# Interface changes in a minibinder against a Flavobacteriia DUF2141 protein

A loop phenylalanine, next to a methionine, marks the binding site on this DUF2141 domain-containing protein from Flavobacteriia. The site combines nonpolar side chains with several glutamates, and the 91-residue minibinder meets it with helices 2 and 3.

Target sequence: MKALPLLLLTCLLSLSAAAQHSLTVTFSGLESRKGDVLFSLRDENGEPVKEIIVPIPNSGVVKYTVSNLPSGTYTAACFHDENQNKELDKGMFGIPTEIYGFSNNARGTMGPPDLEDQRFTIAGDVTMDIRLE

Starting binder sequence: SQEALEAALLVREQALIARNNAAFDELMAKVPDRGKRLQLRQIAKFMNGFIKVGMKEAGESGEPDLVVAETLEGYDEMMAAVRAWVDELLQ

Predicted complex (target, then binder):
Amino acid sequence: MKALPLLLLTCLLSLSAAAQHSLTVTFSGLESRKGDVLFSLRDENGEPVKEIIVPIPNSGVVKYTVSNLPSGTYTAACFHDENQNKELDKGMFGIPTEIYGFSNNARGTMGPPDLEDQRFTIAGDVTMDIRLE
Amino acid sequence: SQEALEAALLVREQALIARNNAAFDELMAKVPDRGKRLQLRQIAKFMNGFIKVGMKEAGESGEPDLVVAETLEGYDEMMAAVRAWVDELLQ
């Protein structure tokens, strides 16, 4: 058998770029089972990787797994969309009226936490808890 | 000294946060709707943050008493707005 064809080598190189991991998130702190959890995962450039509506089961255990994630740096944010309008509702002083959370359970003093505090690395399969408050 | 200033500001901050938490506990106890109580809790957290930022700025200022006074004025304005809103809800 002669040398492998260039096309087969090109396919092997393409397959090596597809190494992928999973992120499993448990969402805690919900005080009602109405509505959904809206979850957003962004890459290191702030570009959306996954935006999903996570249903709240009768058990009250809210969990979601994102598959096929390349190794890299990410941020995650979520909120409890009780009225299912797909928006983080805001009230007095422009303050969110719904509970929300971020990767690393990052918190800001008077607004969202700095992106650096939200950043986490995927280099294998990851599990995390995000507490909404 | 700077250490004495920071210690005094921390005591002041803790007292203001405790007072704010007590005020919002009282307001939430009046409001039967869970959604409105959640909204009040979110506002309470924001106003605690406002206090923390104000005390930090006072400690970094050449005029800490002025910065504290400005912080308290802003806090009182926000609290007045919150109380007016709760009064409207209870009508």
């Amino acid at each position: 058998m002669k040398a492998l064809p260039l096309l087969l080598l090109t396919c092997l190189l393409s397959l090596s770029a597809a190494a992928q991991h999973s992120l499993t998130v448990t969402f805690s702190g919900l005080e009602s089972r109405k509505g959904d959890v809206l979850f957003s995962l962004r890459d290191e450039n702030g570009e959306p990787v996954k935006e999903i509506i996570v249903p709240i089961p009768n058990s009250g255990v809210v969990k979601y797994t994102v598959s096929n994630l390349p190794s890299g740096t990410y941020t995650a944010a979520c909120f409890h969309d009780e009225n299912q309008n797909k928006e983080l509702d805001k009230g007095m002083f422009g303050i969110p009226t719904e509970i929300y959370g971020f990767s690393n359970n990052a918190r800001g003093t008077m607004g969202p936490p700095d992106l650096e505090d939200q950043r986490f690395t995927i280099a294998g399969d990851v599990t995390m808890d995000i507490r909404l408050e | 000294s700077q250490e004495a200033l920071e210690a005094a500001l921390l005591v002041r901050e803790q007292a203001l946060i405790a007072r704010n938490n007590a005020a919002f506990d009282e307001l939430m106890a009046k409001v039967p709707d869970r959604g409105k109580r959640l909204q009040l809790r979110q506002i309470a957290k924001f106003m605690n943050g406002f206090i923390k930022v104000g005390m930090k700025e006072a400690g970094e200022s050449g005029e800490p008493d002025l910065v504290v006074a400005e912080t308290l004025e802003g806090y009182d304005e926000m609290m007045a707005a919150v109380r007016a809103w709760v009064d409207e809800l209870l009508q």

All structures here are modeled, and every effect on binding is a prediction rather than a measurement. Each variant is made from, and compared with, the best design so far, called the template.

## 1. R34F/K45L

On binder helix 2, Arg34 forms a salt bridge with target Glu82, and Lys45 hydrogen-bonds to the backbone of target Glu133. If R34F/K45L is introduced, predicted binding weakens sharply. No reliable pose emerges, plausibly because nonpolar side chains can supply neither interaction.

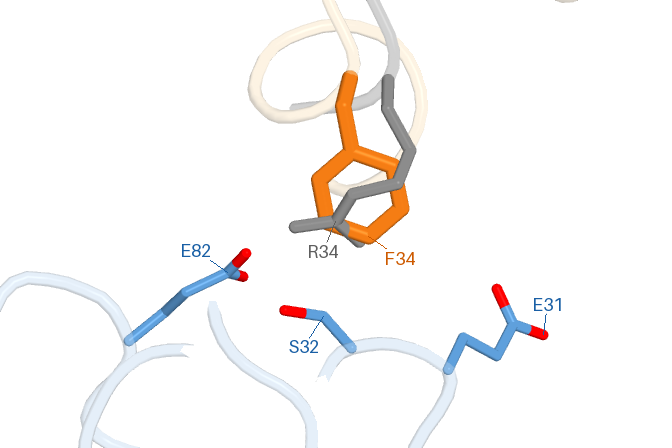
R34F near target Glu31, Ser32 and Glu82, with the old side chain gray, the new one orange and target residues blue. Throughout, dashed lines are the polar contacts of just the one model drawn; the description keeps to bonds found in a majority of the models.

## 2. Q39R/W85Y

Binder Gln39 rests against target Thr97, and Trp85, on helix 3, against target Met92. The Q39R/W85Y variant is predicted to bind far worse. Its placement is uncertain; arginine may be too long, or tyrosine may cover the methionine less well.

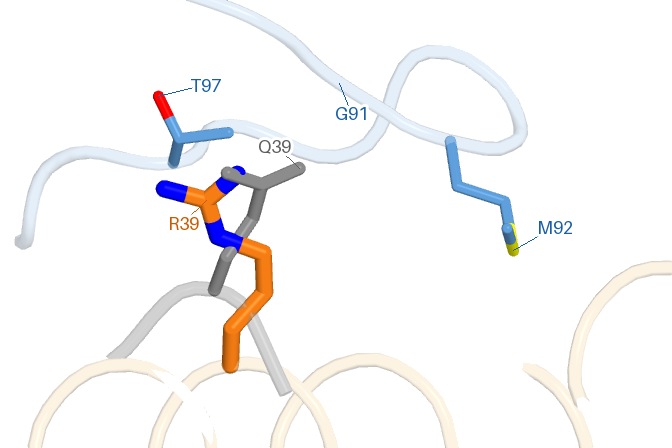
Q39R beside target Gly91, Met92 and Thr97.

## 3. R34N/L38A

These changes shorten binder Arg34, paired with target Glu82, and Leu38, which touches target Ile99. For the binder carrying R34N/L38A, modeled association is disfavored. Neither new residue keeps a steady contact, probably for lack of reach. Binder Gln42 and Lys45 also lose their hydrogen bonds to the target backbone.

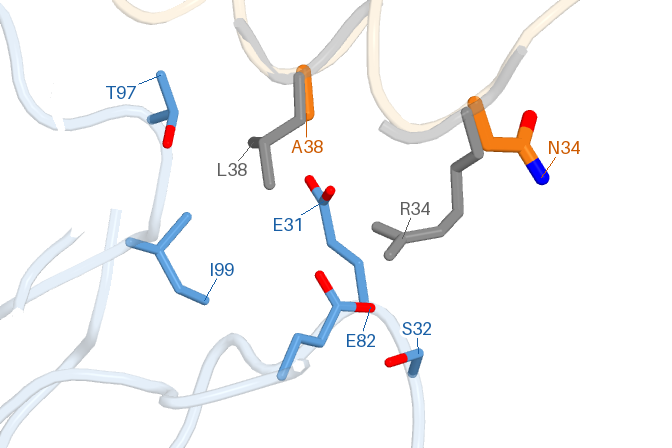
R34N/L38A with target Glu31, Ser32, Glu82, Thr97 and Ile99.

## 4. F50Q/A81M

Binder Phe50, on helix 2, lies against target Met110, and Ala81, on helix 3, against target Phe93. For F50Q/A81M, predicted binding is much lower. The complex cannot be modeled reliably, and either lost aromatic packing or crowding by the new methionine could be responsible.

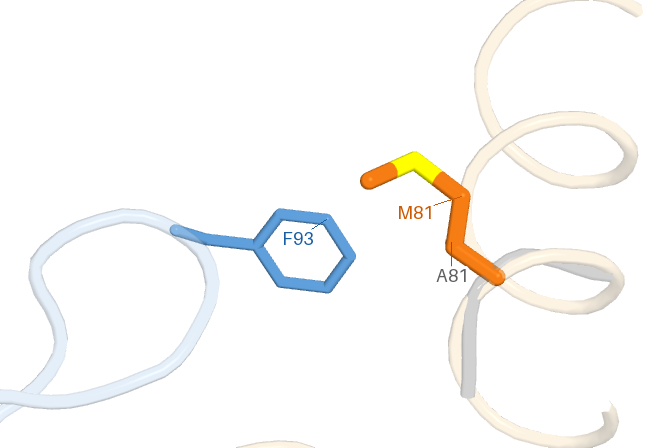
A81M beside target Phe93.

## 5. F50W/M78F

Bulkier aromatics replace binder Phe50 and Met78, which touch target Met110 and Phe93, respectively. In silico, F50W/M78F looks like a downgrade. Both positions keep their partners, and binder Phe46 also reaches target Phe93, so the contacts do not explain the decline.

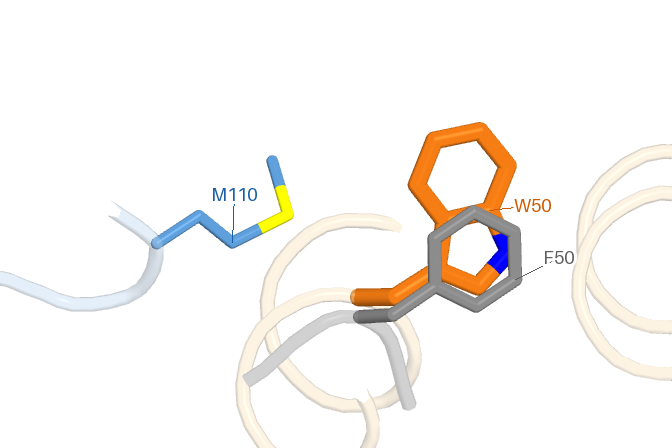
F50W beside target Met110.

## 6. L38M/V53N

Binder Leu38 meets target Ile99, while Val53, farther along helix 2, meets target Thr109 and Met110. If L38M/V53N is introduced, binding is expected to weaken. Met38 adds contact with target Glu31, but Asn53 retains only the methionine. A polar amide may suit that surface less well than valine.

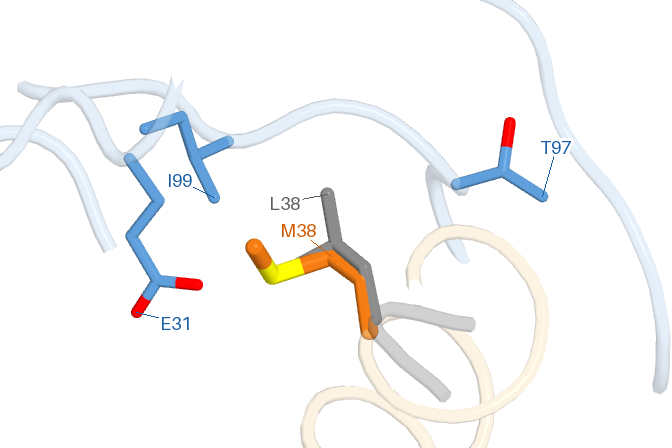
L38M with target Glu31, Thr97 and Ile99.

## 7. F46L/F50Y

Binder Phe46 spans target Ile95 and Met110, and binder Phe50 shares that methionine. The F46L/F50Y variant is predicted to bind much worse. No dependable pose results; leucine may be too small to bridge the patch, or the tyrosine hydroxyl may fit poorly.

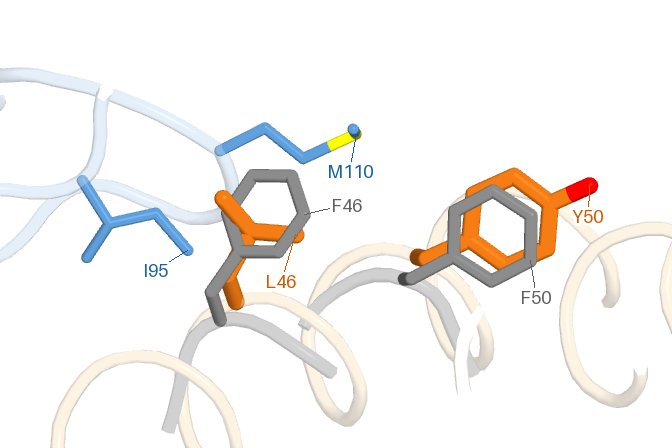
F46L/F50Y with target Ile95 and Met110.

## 8. R41N/F46L

Binder Arg41 forms a salt bridge with target Glu31, and Phe46 covers target Ile95 and Met110. For the binder carrying R41N/F46L, computed association is strongly disfavored. Its position is unresolved, perhaps because a charge pair and an aromatic surface disappear together.

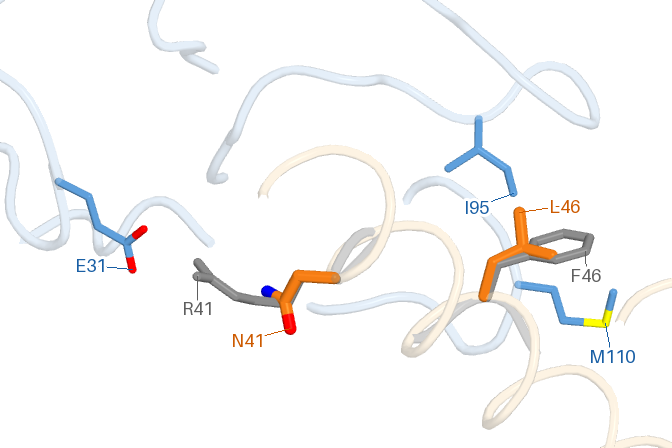
R41N/F46L laid onto the template's pose, with target Glu31, Ile95 and Met110.

## 9. I43L/F46L

Binder Ile43 sits against target Met92, Phe93 and Ile95, a helical turn from Phe46 and its target partners Ile95 and Met110. For I43L/F46L, predicted binding is far lower. Again no reliable complex forms. Every variant containing F46L shares this result, which suggests the ring matters, although that change is never tested alone.

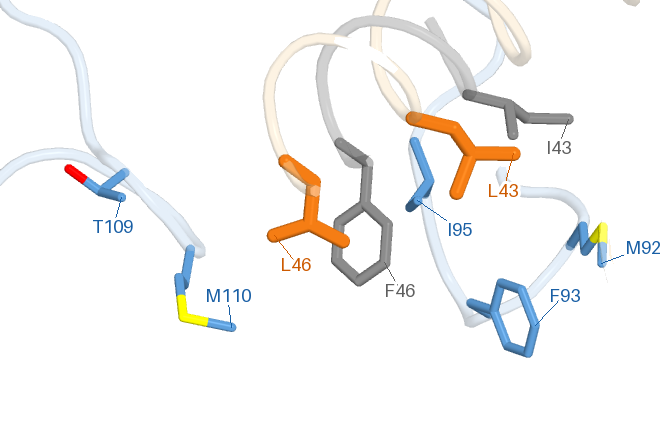
I43L/F46L with target Met92, Phe93, Ile95, Thr109 and Met110.

## 10. I43L/G49D

Binder Ile43 contacts target Met92, Phe93 and Ile95, whereas Gly49 only grazes target Thr109 and Met110. In the models, I43L/G49D looks like an upgrade, and it becomes the template.

Leu43 keeps target Met92 and Phe93, and binder Phe46 gains contact with the latter. Asp49 lies against target Thr109 and hydrogen-bonds to the backbone of target Met110. The gain could reflect that bond or the shape of leucine, which branches farther from the backbone and generally favors helices.

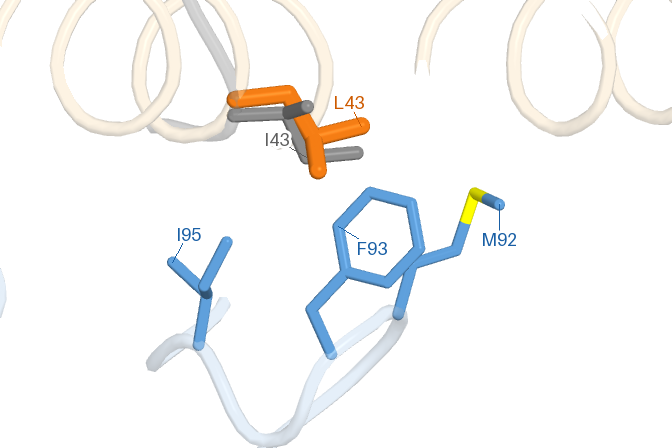
I43L with target Met92, Phe93 and Ile95.

## 11. D49G/E63D

Binder Asp49, which engages target Thr109 and Met110, reverts to glycine, and Glu63, a binder loop residue without lasting target contact, is shortened. If D49G/E63D is introduced, predicted binding stays about the same, and the template is retained. Gly49 loses the hydrogen bond, Asp63 remains unengaged, and binder Val53 regains target Thr109. The aspartate at position 49 appears dispensable, hinting that Leu43 matters more to the preceding gain.

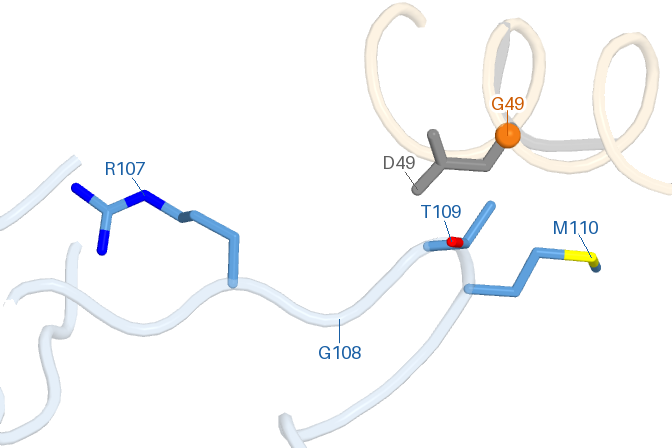
D49G with target Arg107, Gly108, Thr109 and Met110.

## 12. Q39H/A81Q

Binder Gln39 touches target Thr97, and Ala81 touches target Phe93. The Q39H/A81Q variant is predicted to bind better, and both changes are carried forward.

His39 fits against target Gly91, Met92, Ile95 and Thr97 and hydrogen-bonds to the target backbone at Met92 and Pro96. Gln81 keeps the phenylalanine contact. A compact ring with polar nitrogens plausibly suits this mix of side chains and accessible backbone, though neither change is isolated.

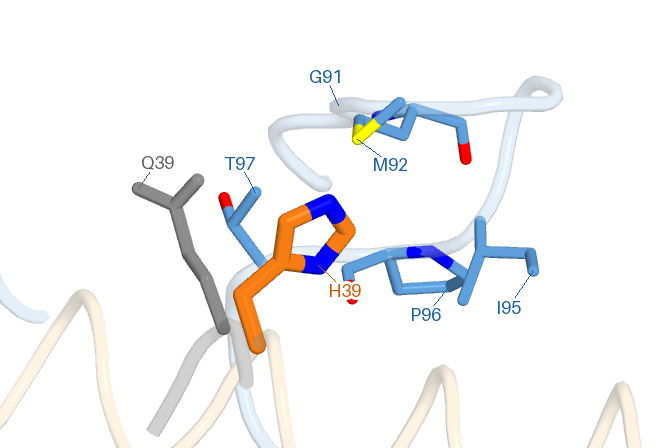
Q39H with target Gly91, Met92, Ile95, Pro96 and Thr97.

## 13. D49S/M78I

Binder Asp49 touches target Thr109 and bonds to the backbone of target Met110, while binder Met78 meets target Phe93. For the binder carrying D49S/M78I, modeled association is strongly disfavored. Ser49 bonds to the threonine's backbone instead. Ile78 still touches the phenylalanine, but binder Phe46 no longer does, and backbone bonds to target Glu98 and Gly108 disappear. Branched isoleucine may disturb the surrounding packing.

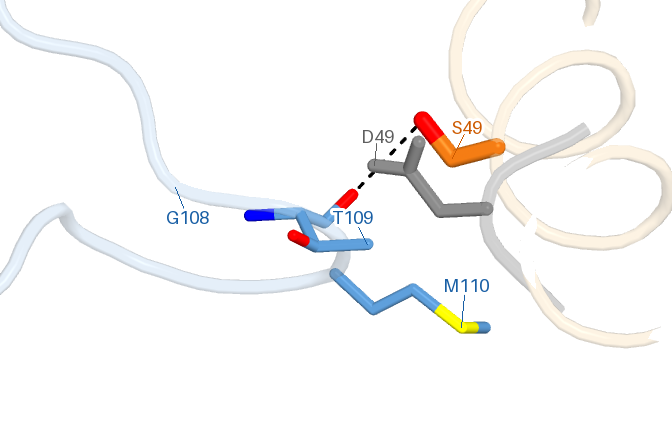
D49S with target Gly108, Thr109 and Met110.

## 14. R34I/D49P

Binder Arg34 pairs with target Glu82, and Asp49 contacts target Thr109 and Met110. For R34I/D49P, computed binding is much lower. The binder has no well-defined placement; isoleucine cannot form the salt bridge, and proline probably distorts helix 2.

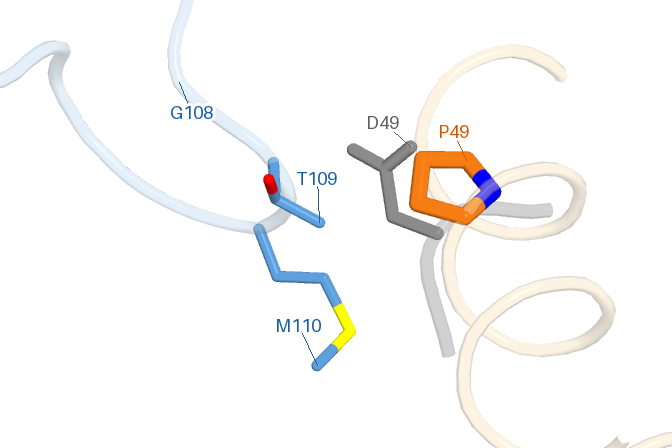
D49P with target Gly108, Thr109 and Met110.

## 15. R34W/F46A

Binder Arg34 pairs with target Glu82, and Phe46 now spans target Phe93, Ile95 and Met110. In silico, R34W/F46A looks like a major downgrade. No trustworthy pose remains, consistent with losing a positive charge and leaving a gap in the nonpolar interface.

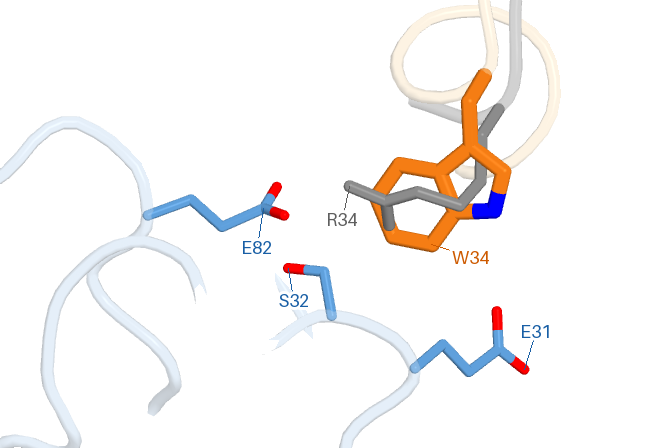
R34W with target Glu31, Ser32 and Glu82.

## 16. F50L/V82R

Binder Phe50 covers target Met110, and Val82, on helix 3, sits against target Met92 and Phe93. If F50L/V82R is introduced, predicted binding falls steeply. The pose is uncertain. Arginine likely forces bulk and charge into a nonpolar patch, and leucine may cover less surface than phenylalanine.

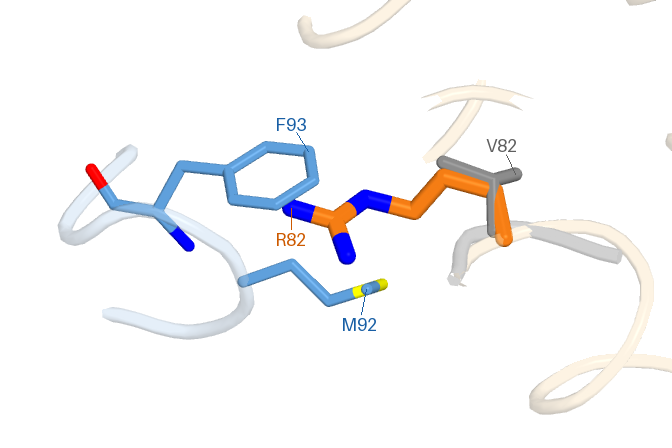
V82R laid onto the template's pose, with target Met92 and Phe93.

## 17. H39L/L43I

Binder His39 bonds to the target backbone at Met92 and Pro96, and Leu43 contacts target Met92, Phe93 and Ile95. The H39L/L43I variant is expected to bind far worse. It cannot be placed reliably. Leucine lacks histidine's hydrogen-bonding groups, and restoring isoleucine may compound that loss.

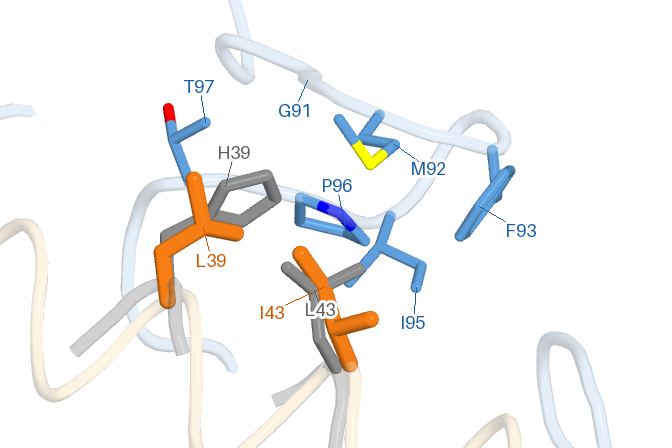
H39L/L43I with target Gly91, Met92, Phe93, Ile95, Pro96 and Thr97.

## 18. G35K/D49G

Binder Gly35, on helix 2, has no persistent target contact, while Asp49 engages target Thr109 and Met110. For the binder carrying G35K/D49G, predicted association is favored, and this variant becomes the template.

Lys35 only brushes target Glu82 and Thr97, and Gly49 makes little contact. Binder Lys45 trades its bond to the backbone of target Gly108 for a salt bridge with target Glu133, whose backbone also bonds to binder Gln42. Added positive charge may suit this acidic site, since D49G brings no predicted gain in variant 11, although the template there differs.

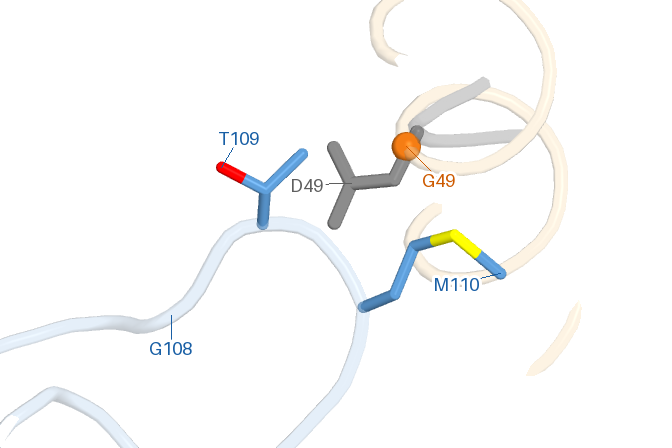
D49G with target Gly108, Thr109 and Met110.

## Final design

The best design is variant 18, which differs from the start by G35K/Q39H/I43L/A81Q. It is predicted to bind far better than the starting binder, and its interface is modeled with confidence.

Final binder sequence: SQEALEAALLVREQALIARNNAAFDELMAKVPDRKKRLHLRQLAKFMNGFIKVGMKEAGESGEPDLVVAETLEGYDEMMAQVRAWVDELLQ

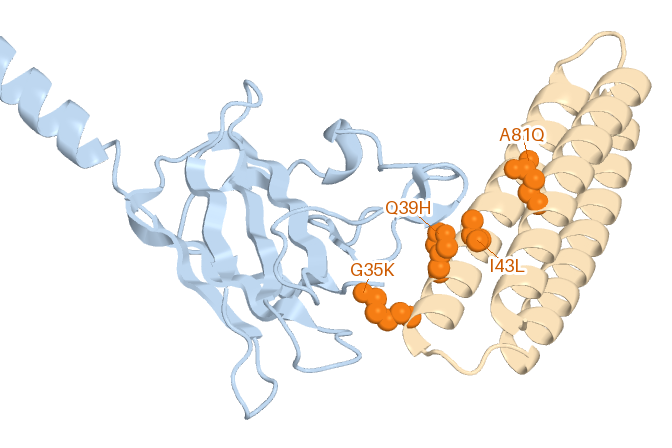
The final complex, with the target pale blue, the binder pale orange and side chains that differ from the start as orange spheres.

## What the predictions favor

The predictions favor a nonpolar center on binder helix 2. Leu43 and aromatic Phe46 together cover target Met92, Phe93 and Ile95, while binder Phe46, Phe50 and Val53 meet target Met110. From helix 3, Met78, Gln81, Val82 and Trp85 complete the packing around target Met92 and Phe93.

Around that center, the models favor backbone hydrogen bonding from binder His39 and Gln42, and positive side chains facing the glutamates. Binder Arg34 pairs with target Glu31 and Glu82, Arg41 with target Glu31, and Lys45 with target Glu133. Binder Lys35 adds charge nearby, and glycine suffices at position 49.

Because changes come in pairs, individual penalties remain inferences. The predictions argue against removing the salt bridges, shrinking Phe46, replacing Phe50 or Met78, making position 39 nonpolar, placing charge at position 82, or putting proline within helix 2.